User: The target is a retrotransposon gag domain-containing protein from Penicillium.

Target sequence: MGDVTKEIFVSYTVFKKKLEQTFGDIDAARTAERRLNRLRQTGSASVYAAEFQQIISHLDFDDDTYIWLFERGLKEDVKDELIRVDRPDELHKIIELAVKFDNRLYKRKLQRRELRQGGSR

Starting nanobody, numbered sequentially along the chain: QVQLVESGGGLVQPGGSLRLSCVASGFTTSSTGYNWFRQAPGKEREFVAGVIWSMGITYYADSVKGRFTVSRDDAKNTVYLQMNSLKPEDTGVYYCKRYRRSTGEDLWGQGTQVTVSS

Co-folded model of the target and the binder:
């Protein structure tokens, strides 16, 4: 087997691998877009944020778009807390705030249930 | 060569309407998202409206919600911003942006001036 034949085989193998990776990425991106469009916070913001970050690892949107999509999917009480502060312009900071506010809201709900002896308003 | 060219700006009275166009050349618009921004003199550029074609989503800044609408014509490689019930605070240079995170190659048009006279 000559050197030219070996070079052709290696080049074809690399090309074929690139093609398979490219088509696989397209399918993953389309799947990720559908998942992202449906994704909503149903439990903790931490779980929601983890799923959001996993999904967007397959996408190539800008941070302004991700921030809008992330906030769209939050529970209304968490969104209300985010309005009350200066809004960061980076996705990871928005996520940190959302998780922090959700945790605070959840802890407050538990405290209110445990302390109902005085009557709450 | 890839370019974005905005057009359709002009002078309009309060309460009037304008339709801005963003024509893409050198590529198709089919799977790409577009954002509209504006900048008034002495102010920072602000987000106005966006679209994610693949998800069927349009979204708007609170200041323009209900008044502005984004649409597209794939045959013309054109994205539109319909601006109704215009106010003096809508005055500024409007930019079309095609977003791509992967390369830092945000593609901006040169802008089109919108002036709403008081």
């Amino acid at each position: 087997m000559g050197d030219v034949t070996k070079e052709i085989f290696v080049s074809y193998t690399v090309f074929k691998k690139k093609l398979e990776q490219t088509f696989g990425d397209i399918d993953a991106a389309r799947t990720a877009e559908r998942r992202l469009n449906r994704l909503r916070q149903t439990g903790s913001a931490s779980v929601y944020a983890a799923e959001f970050q996993q999904i967007i690892s397959h996408l190539d949107f800008d941070d302004d778009t991700y921030i809008w999509l992330f906030e769209r999917g939050l529970k209304e009480d968490v969104k209300d807390e985010l309005i009350r502060v200066d809004r960061p312009d980076e996705l990871h900071k928005i996520i940190e705030l959302a998780v922090k506010f959700d945790n605070r809201l959840y802890k407050r709900k538990l405290q209110r249930r445990e302390l109902r002896q005085g009557g709450s308003r | 060569q890839v370019q974005l060219v905005e057009s359709g700006g002009g002078l309009v009275q309060p309460g009037g309407s304008l339709r801005l166009s963003c024509v893409a050349s050198g590529f198709t618009t089919s799977s790409t998202g577009y954002n509209w921004f504006r900048q008034a003199p002495g102010k920072e550029r602000e987000f106005v409206a966006g679209v994610i074609w693949s998800m069927g989503i349009t979204y708007y800044a609170d200041s323009v919600k209900g008044r502005f609408t984004v649409s597209r014509d794939d045959a013309k490689n054109t994205v539109y911003l319909q601006m109704n019930s215009l106010k003096p605070e809508d005055t500024g240079v409007y930019y079309c942006k095609r977003y791509r995170r992967s390369t830092g190659e945000d593609l901006w048009g040169q802008g089109t001036q919108v002036t709403v006279s008081s």

Reply: All structures and binding effects here are model predictions and should not be taken as experimental results.

User: For the first trial, what is the expected binding outcome of K97I/Y99W relative to the starting design?

Reply: Binding is likely impaired, so the starting design remains the parent, the best design so far. In its CDR3, Lys97 forms a salt bridge with target Asp62, and Tyr99 rests against target Phe61 and Asp62. Isoleucine removes the charge and tryptophan adds bulk. Either could be responsible, and the variant cannot be placed reliably on the target.

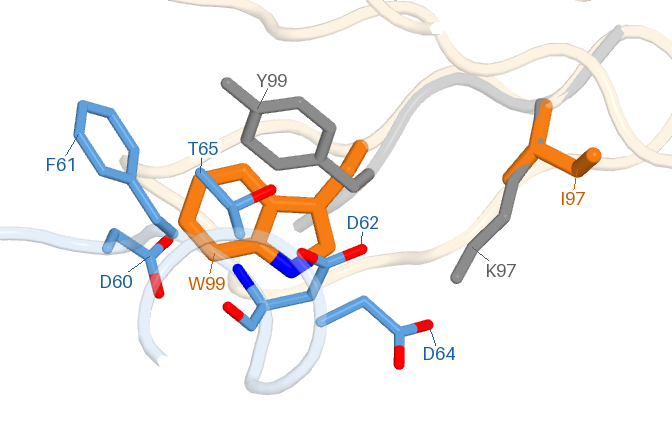
K97I/Y99W overlaid on the parent's pose near target Asp60, Phe61 and Asp62, with old side chains gray, new ones orange and target residues blue. The close-ups each come from a single predicted structure, whose polar contacts are dashed; the description keeps to bonds found in a majority of the models.

User: Might M55I be expected to bind more poorly?

Reply: Yes, poorer binding is expected. The parent's Met55, in CDR2, lies against target Leu36, Asn37 and Leu69, while the variant has no dependable pose. Isoleucine is also hydrophobic, but it is shorter and branches near the backbone, so it may fit less well than flexible methionine.

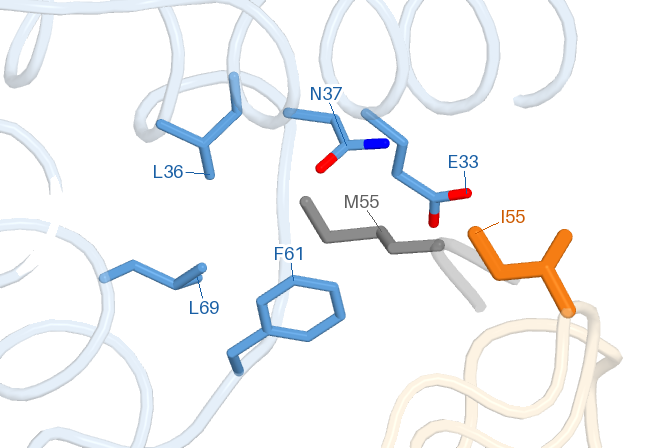
M55I overlaid on the parent's pose near target Leu36, Asn37 and Leu69.

User: Is S54N/K97H predicted to strengthen or weaken binding?

Reply: It is predicted to weaken it. In the parent, Ser54 of CDR2 hydrogen-bonds to target Glu33, and Lys97 pairs with target Asp62. The variant's placement is uncertain. Histidine is shorter than lysine and mostly neutral, making it a doubtful partner for aspartate, though the larger asparagine could also contribute.

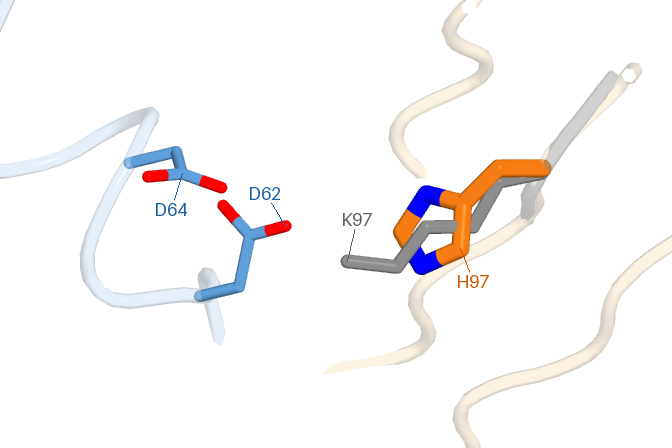
K97H overlaid on the parent's pose beside target Asp62 and Asp64.

User: Does G33A/R100D still hold onto the target as well in the model?

Reply: Yes, and far better, so it becomes the parent. In CDR1, Gly33 has no lasting contact, whereas Ala33 sets a methyl group against target Phe61 and Thr65. In CDR3, Arg100 only grazes target Asp60, and Asp100 makes no consistent contact.

Binder Asn35 gains a hydrogen bond to target Thr65, and binder Asp106 comes near the similarly charged target Asp62. Binder Met55 leaves target Leu36, and the backbones of binder Arg101 and Ser102 lose their hydrogen bonds to target Asp60. Alanine filling a small gap is a plausible explanation for the gain, but neither substitution is tested alone.

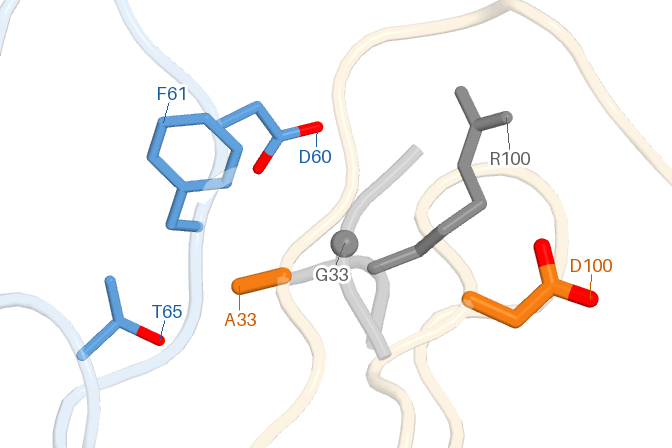
G33A/R100D with target Asp60, Phe61 and Thr65.

User: What outcome is expected for I57P against this parent?

Reply: Binding is likely to be severely impaired. In this parent's model, Ile57 of CDR2 leans on target Glu33 and Asn37, but the proline variant finds no convincing pose. Proline has less reach, lacks a backbone NH and restricts the chain, so it may disturb both the contact and the shape of CDR2.

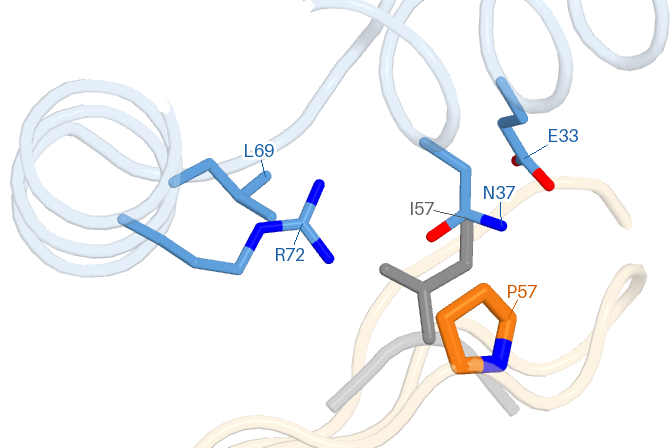
I57P near target Glu33, Asn37, Leu69 and Arg72.

User: Might M55F/Y59V bind more poorly?

Reply: Yes, much poorer binding is expected. Binder Met55 here lies along target Arg30, Glu33 and Arg34. Binder Tyr59, also in CDR2, hydrogen-bonds to target Thr65 and sits against it, Trp68 and Leu69. The variant has no trustworthy placement. A rigid phenylalanine may fit badly where methionine bends, and valine lacks tyrosine's ring and hydroxyl, but these effects cannot be separated.

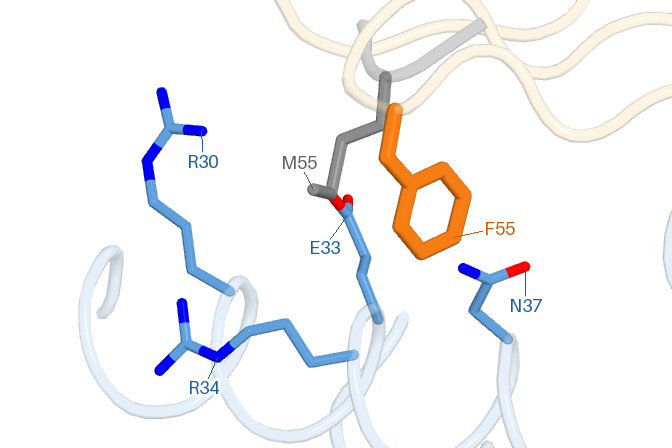
M55F beside target Arg30, Glu33, Arg34 and Asn37.

User: Is T32L predicted to strengthen or weaken binding?

Reply: Neither; predicted binding stays about the same, and the parent is kept. Thr32 in CDR1 only brushes target Phe61, and leucine does likewise. The extra hydrophobic surface apparently finds little to cover.

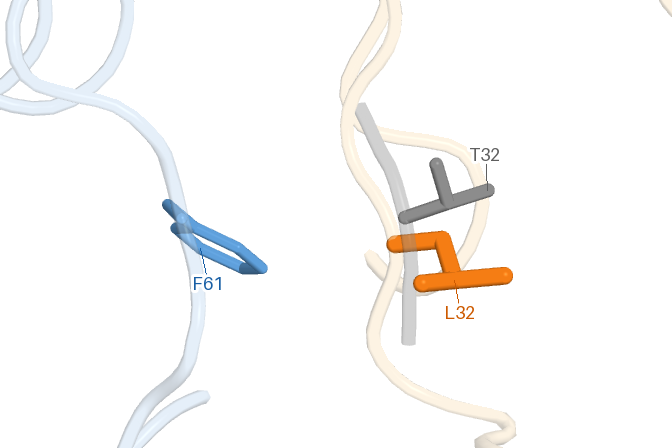
T32L next to target Phe61.

User: Is T58S expected to hold on as well as the parent?

Reply: Yes, it is predicted to hold on even better, and it becomes the parent. The backbone of Thr58, in CDR2, hydrogen-bonds to target Arg72, while Ser58 has no persistent contact. Meanwhile, binder Met55 gains contact with target Phe61. Removing a methyl group may let CDR2 settle differently, since the contacts at position 58 itself do not explain the gain.

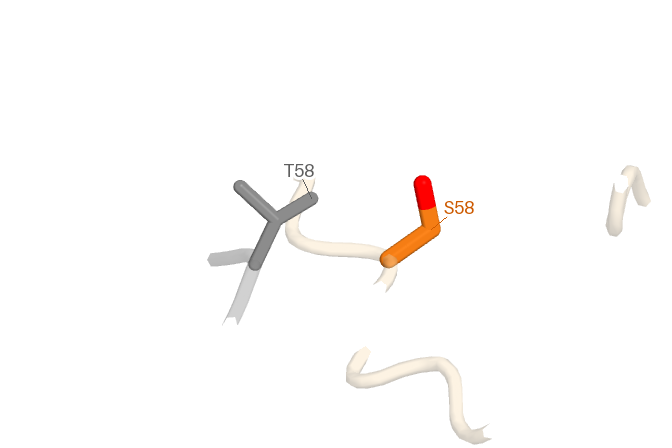
T58S, with no target residue close enough to be drawn.

User: How is N35H/I57K expected to compare with that parent?

Reply: Binding is likely to be greatly impaired. The parent's Asn35, in CDR1, hydrogen-bonds to target Asp62 and Thr65, and its Ile57 now rests on target Trp68. No reliable pose emerges for the variant. Histidine may not reproduce the amide's geometry, and lysine brings a charge to a hydrophobic contact, so either could be at fault.

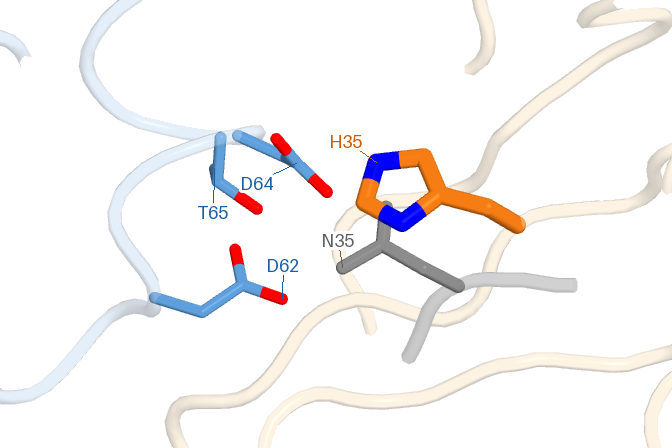
N35H among target Asp62, Asp64 and Thr65.

User: Might D106Q be expected to weaken binding?

Reply: Yes, much poorer binding is expected. Asp106 in CDR3 sits near target Asp62, both negatively charged, and neutral Gln106 only skims that residue. Relieving the repulsion might look helpful, yet binder Ala33 and Asn35 lose their contacts with target Thr65, and binder Met55 loses target Glu33 while gaining Leu36. Asp106 may help hold CDR3 in shape, although the contacts do not establish this.

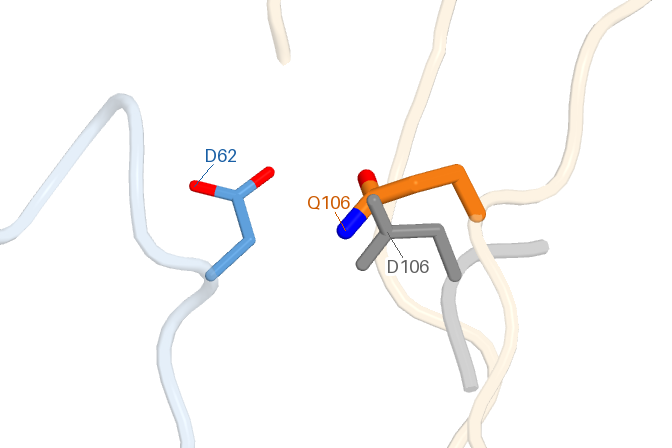
D106Q beside target Asp62.

User: Is Y59I/Y99F predicted to strengthen or weaken binding?

Reply: It is predicted to weaken it greatly. Binder Ile59 still meets target Trp68, as Tyr59 does in the parent. Binder Tyr99 spans target Asp60, Phe61 and Asp62, whereas Phe99 reaches only Asp60. The hydroxyl may help seat the ring on this acidic loop, but the smaller side chain at binder position 59 could share the blame.

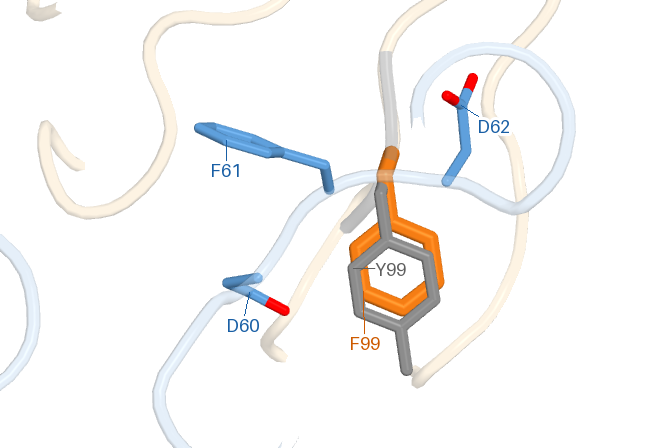
Y99F against target Asp60, Phe61 and Asp62.

User: Does the modelled S54N/R101D variant hold on as well as the parent?

Reply: No, it is predicted to hold on less well. Binder Asn54 touches target Glu33 without the hydrogen bond that Ser54 makes. In CDR3, Arg101 lies against target Asp60 and forms a salt bridge with it, while Asp101 stays in contact but puts one negative charge beside another. Both changes look unfavorable, and their shares are unknown.

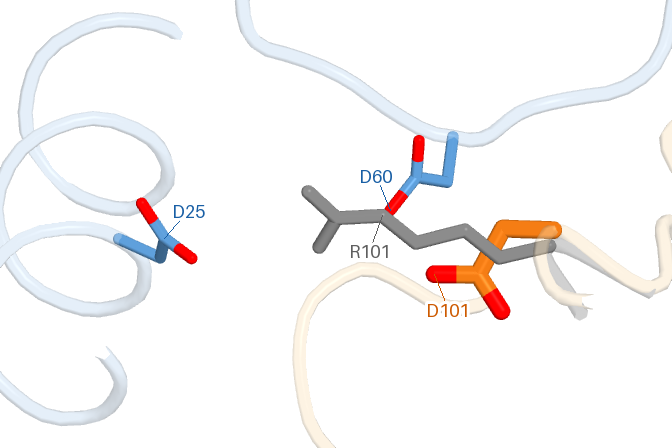
R101D near target Asp25 and Asp60.

User: What is the expected outcome of T32S/T103L?

Reply: Binding is likely comparable, and the parent stays. Binder Ser32 grazes target Phe61 just as threonine does, and neither Thr103 nor Leu103 in CDR3 engages the target consistently. Together with T32L, this suggests that position 32 tolerates different side chains because it is peripheral.

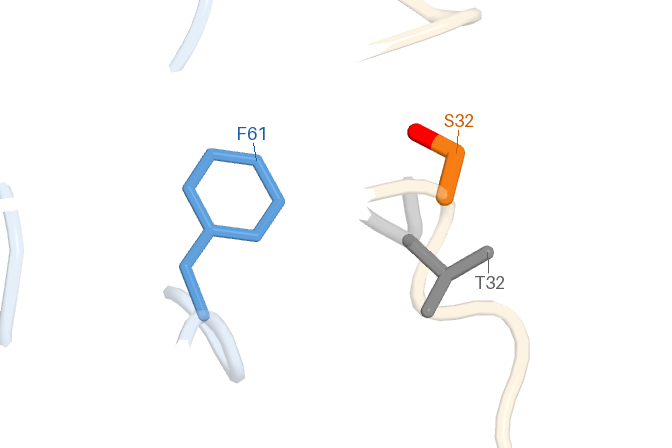
T32S beside target Phe61.

User: Might S30Q bind more poorly?

Reply: No; predicted binding is similar, so the parent is unchanged. Ser30 in CDR1 has no regular partner on the target. The longer glutamine just reaches target Ile26, apparently too lightly to matter.

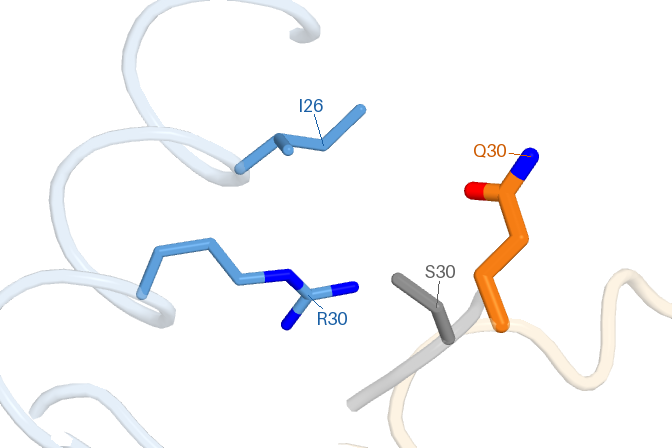
S30Q near target Ile26 and Arg30.

User: Is T29S/S30T predicted to strengthen or weaken binding?

Reply: It is predicted to strengthen it, and this variant becomes the parent. Neither CDR1 position has a stable contact beforehand. Now the backbone of binder Ser29 hydrogen-bonds to target Arg30, while binder Thr30 nestles against target Ile26 and Ala29 and hydrogen-bonds to target Asp60. Threonine's methyl and hydroxyl seem suited to this mixed surface, and serine may help the loop approach, so the credit belongs to the pair.

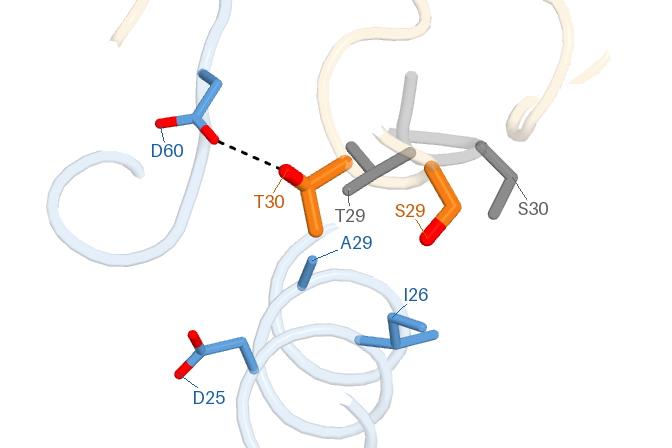
T29S/S30T near target Asp25, Ile26, Ala29 and Asp60, with the old binder overlaid on the new pose.

User: Is N35R/K97N expected to hold on as well as this parent?

Reply: No, it is predicted to hold on far less well. Binder Arg35 trades asparagine's hydrogen bonds to target Asp62 and Thr65 for salt bridges with target Asp62 and Asp64. Binder Lys97 pairs with those same aspartates in the parent, but Asn97 makes no lasting contact. Binder Ser29 also loses target Arg30, and binder Thr30 loses target Ile26 and Asp60. Supplying the positive charge from another position seems not to preserve the overall fit.

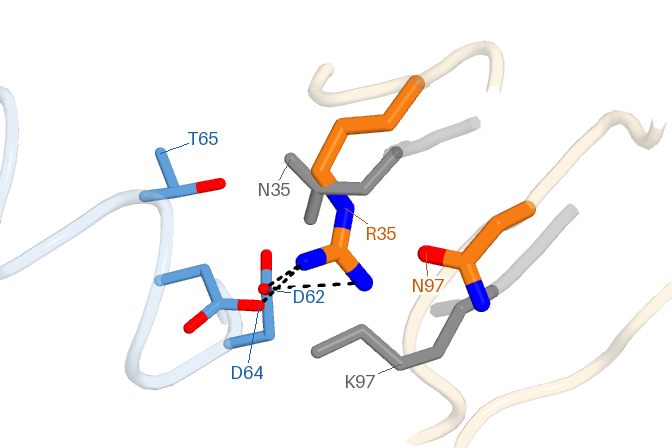
N35R/K97N with target Asp62, Asp64 and Thr65.

User: What binding outcome is expected for S29V/K97N?

Reply: Binding is likely to be heavily impaired, and the pose is unresolved. In the parent, the Ser29 backbone bonds to target Arg30, and Lys97 bridges target Asp62 and Asp64. Branched valine may hinder CDR1's approach, while asparagine cannot supply a charge. Every variant lacking Lys97 fares worse, which suggests that it matters, though each carries another substitution.

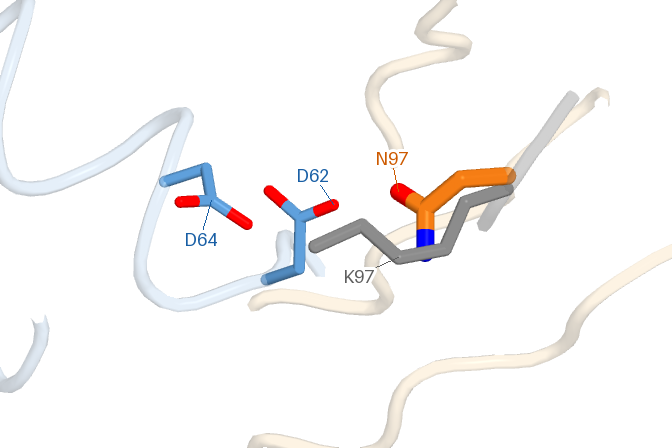
K97N overlaid on the parent's pose beside target Asp62 and Asp64.

User: Might S29D/N35Q be expected to bind more poorly?

Reply: Yes, far poorer binding is expected. Binder Asp29 loses serine's backbone hydrogen bond to target Arg30 and forms no salt bridge in its place. Binder Gln35 keeps the bond to target Thr65 but loses Asp62. Binder Thr30 also gives up its bond to target Asp60, binder Ala33 leaves target Thr65, and framework Phe37 of the binder leaves target Asp64. The longer amide, the new charge or both may unseat CDR1.

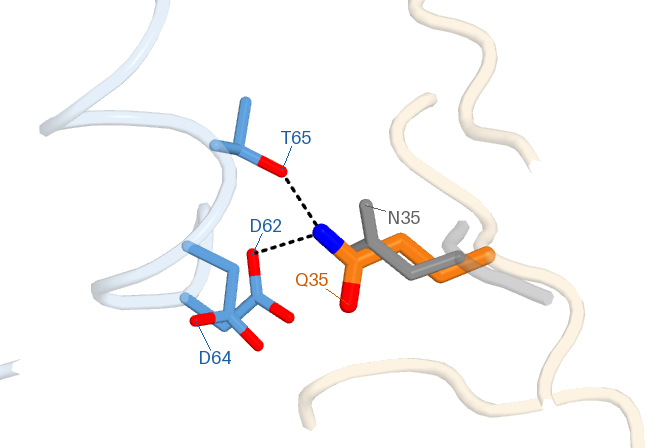
N35Q among target Asp62, Asp64 and Thr65.

User: Is I52T predicted to strengthen or weaken binding?

Reply: It is predicted to weaken it sharply. Ile52 in CDR2 fits against target Phe61, Thr65 and Leu69. Smaller, polar Thr52 retains only Phe61 of these and instead touches and hydrogen-bonds to target Glu33.

The pose shifts, with the binder's Met55 backbone bonding to target Glu33 and its Ile57 meeting target Glu33 and Asn37. Binder Ser29 loses target Arg30, and binder Thr30 loses target Ile26 and Asp60. The new contacts apparently cannot replace a hydrophobic anchor.

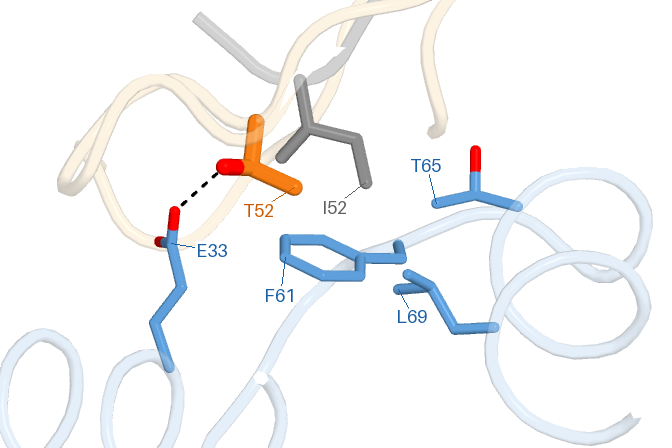
I52T with target Glu33, Phe61, Thr65 and Leu69.

User: Which design is best overall?

Reply: The design carrying T29S/S30T/G33A/T58S/R100D is best. It is predicted to bind far better than the starting nanobody, and its interface is modelled with confidence.

Final sequence: QVQLVESGGGLVQPGGSLRLSCVASGFTSTSTAYNWFRQAPGKEREFVAGVIWSMGISYYADSVKGRFTVSRDDAKNTVYLQMNSLKPEDTGVYYCKRYDRSTGEDLWGQGTQVTVSS

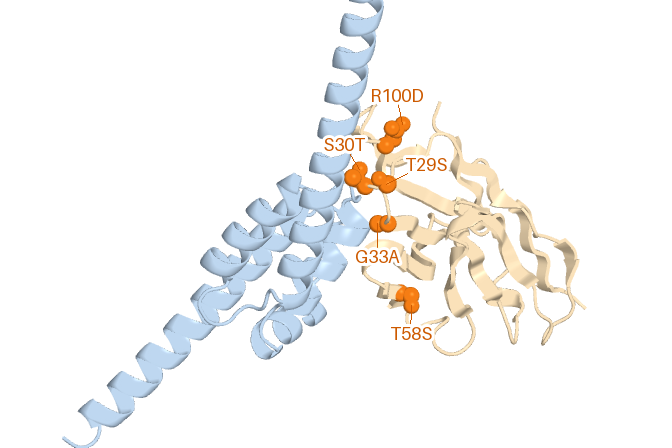
The whole final complex, with the target pale blue, the binder pale orange and side chains that differ from the start as orange spheres.

User: What does this target want from a binder?

Reply: The predictions favor a close hydrophobic fit around target Phe61, Thr65 and Leu69, provided by binder Ile52, a small Ala33 and a flexible Met55. Binder Ile57 and Tyr59 cover target Trp68.

At the target's acidic stretch, they favor positive charges and well-placed hydrogen bonds. Binder Lys97 pairs with target Asp62 and Asp64, binder Arg101 pairs with target Asp60, and binder Asn35 bonds to target Asp62 and Thr65. Binder Tyr99 lies across this loop, with binder Phe37 against target Asp64. Around the edges, small hydroxyl-bearing residues are preferred: binder Ser29 and Thr30 near target Ile26, Ala29, Arg30 and Asp60, binder Ser54 at target Glu33, and binder Ser58 away from direct contact. Binder positions 32 and 103 appear tolerant.

The clearest substitutions to avoid are I52T, M55I, I57P and D106Q, each predicted to hurt on its own, even though D106Q removes an apparent repulsion. On evidence from paired substitutions only, the predictions also favor keeping the binder's positive charges at 97 and 101, asparagine at 35 and tyrosines at 59 and 99.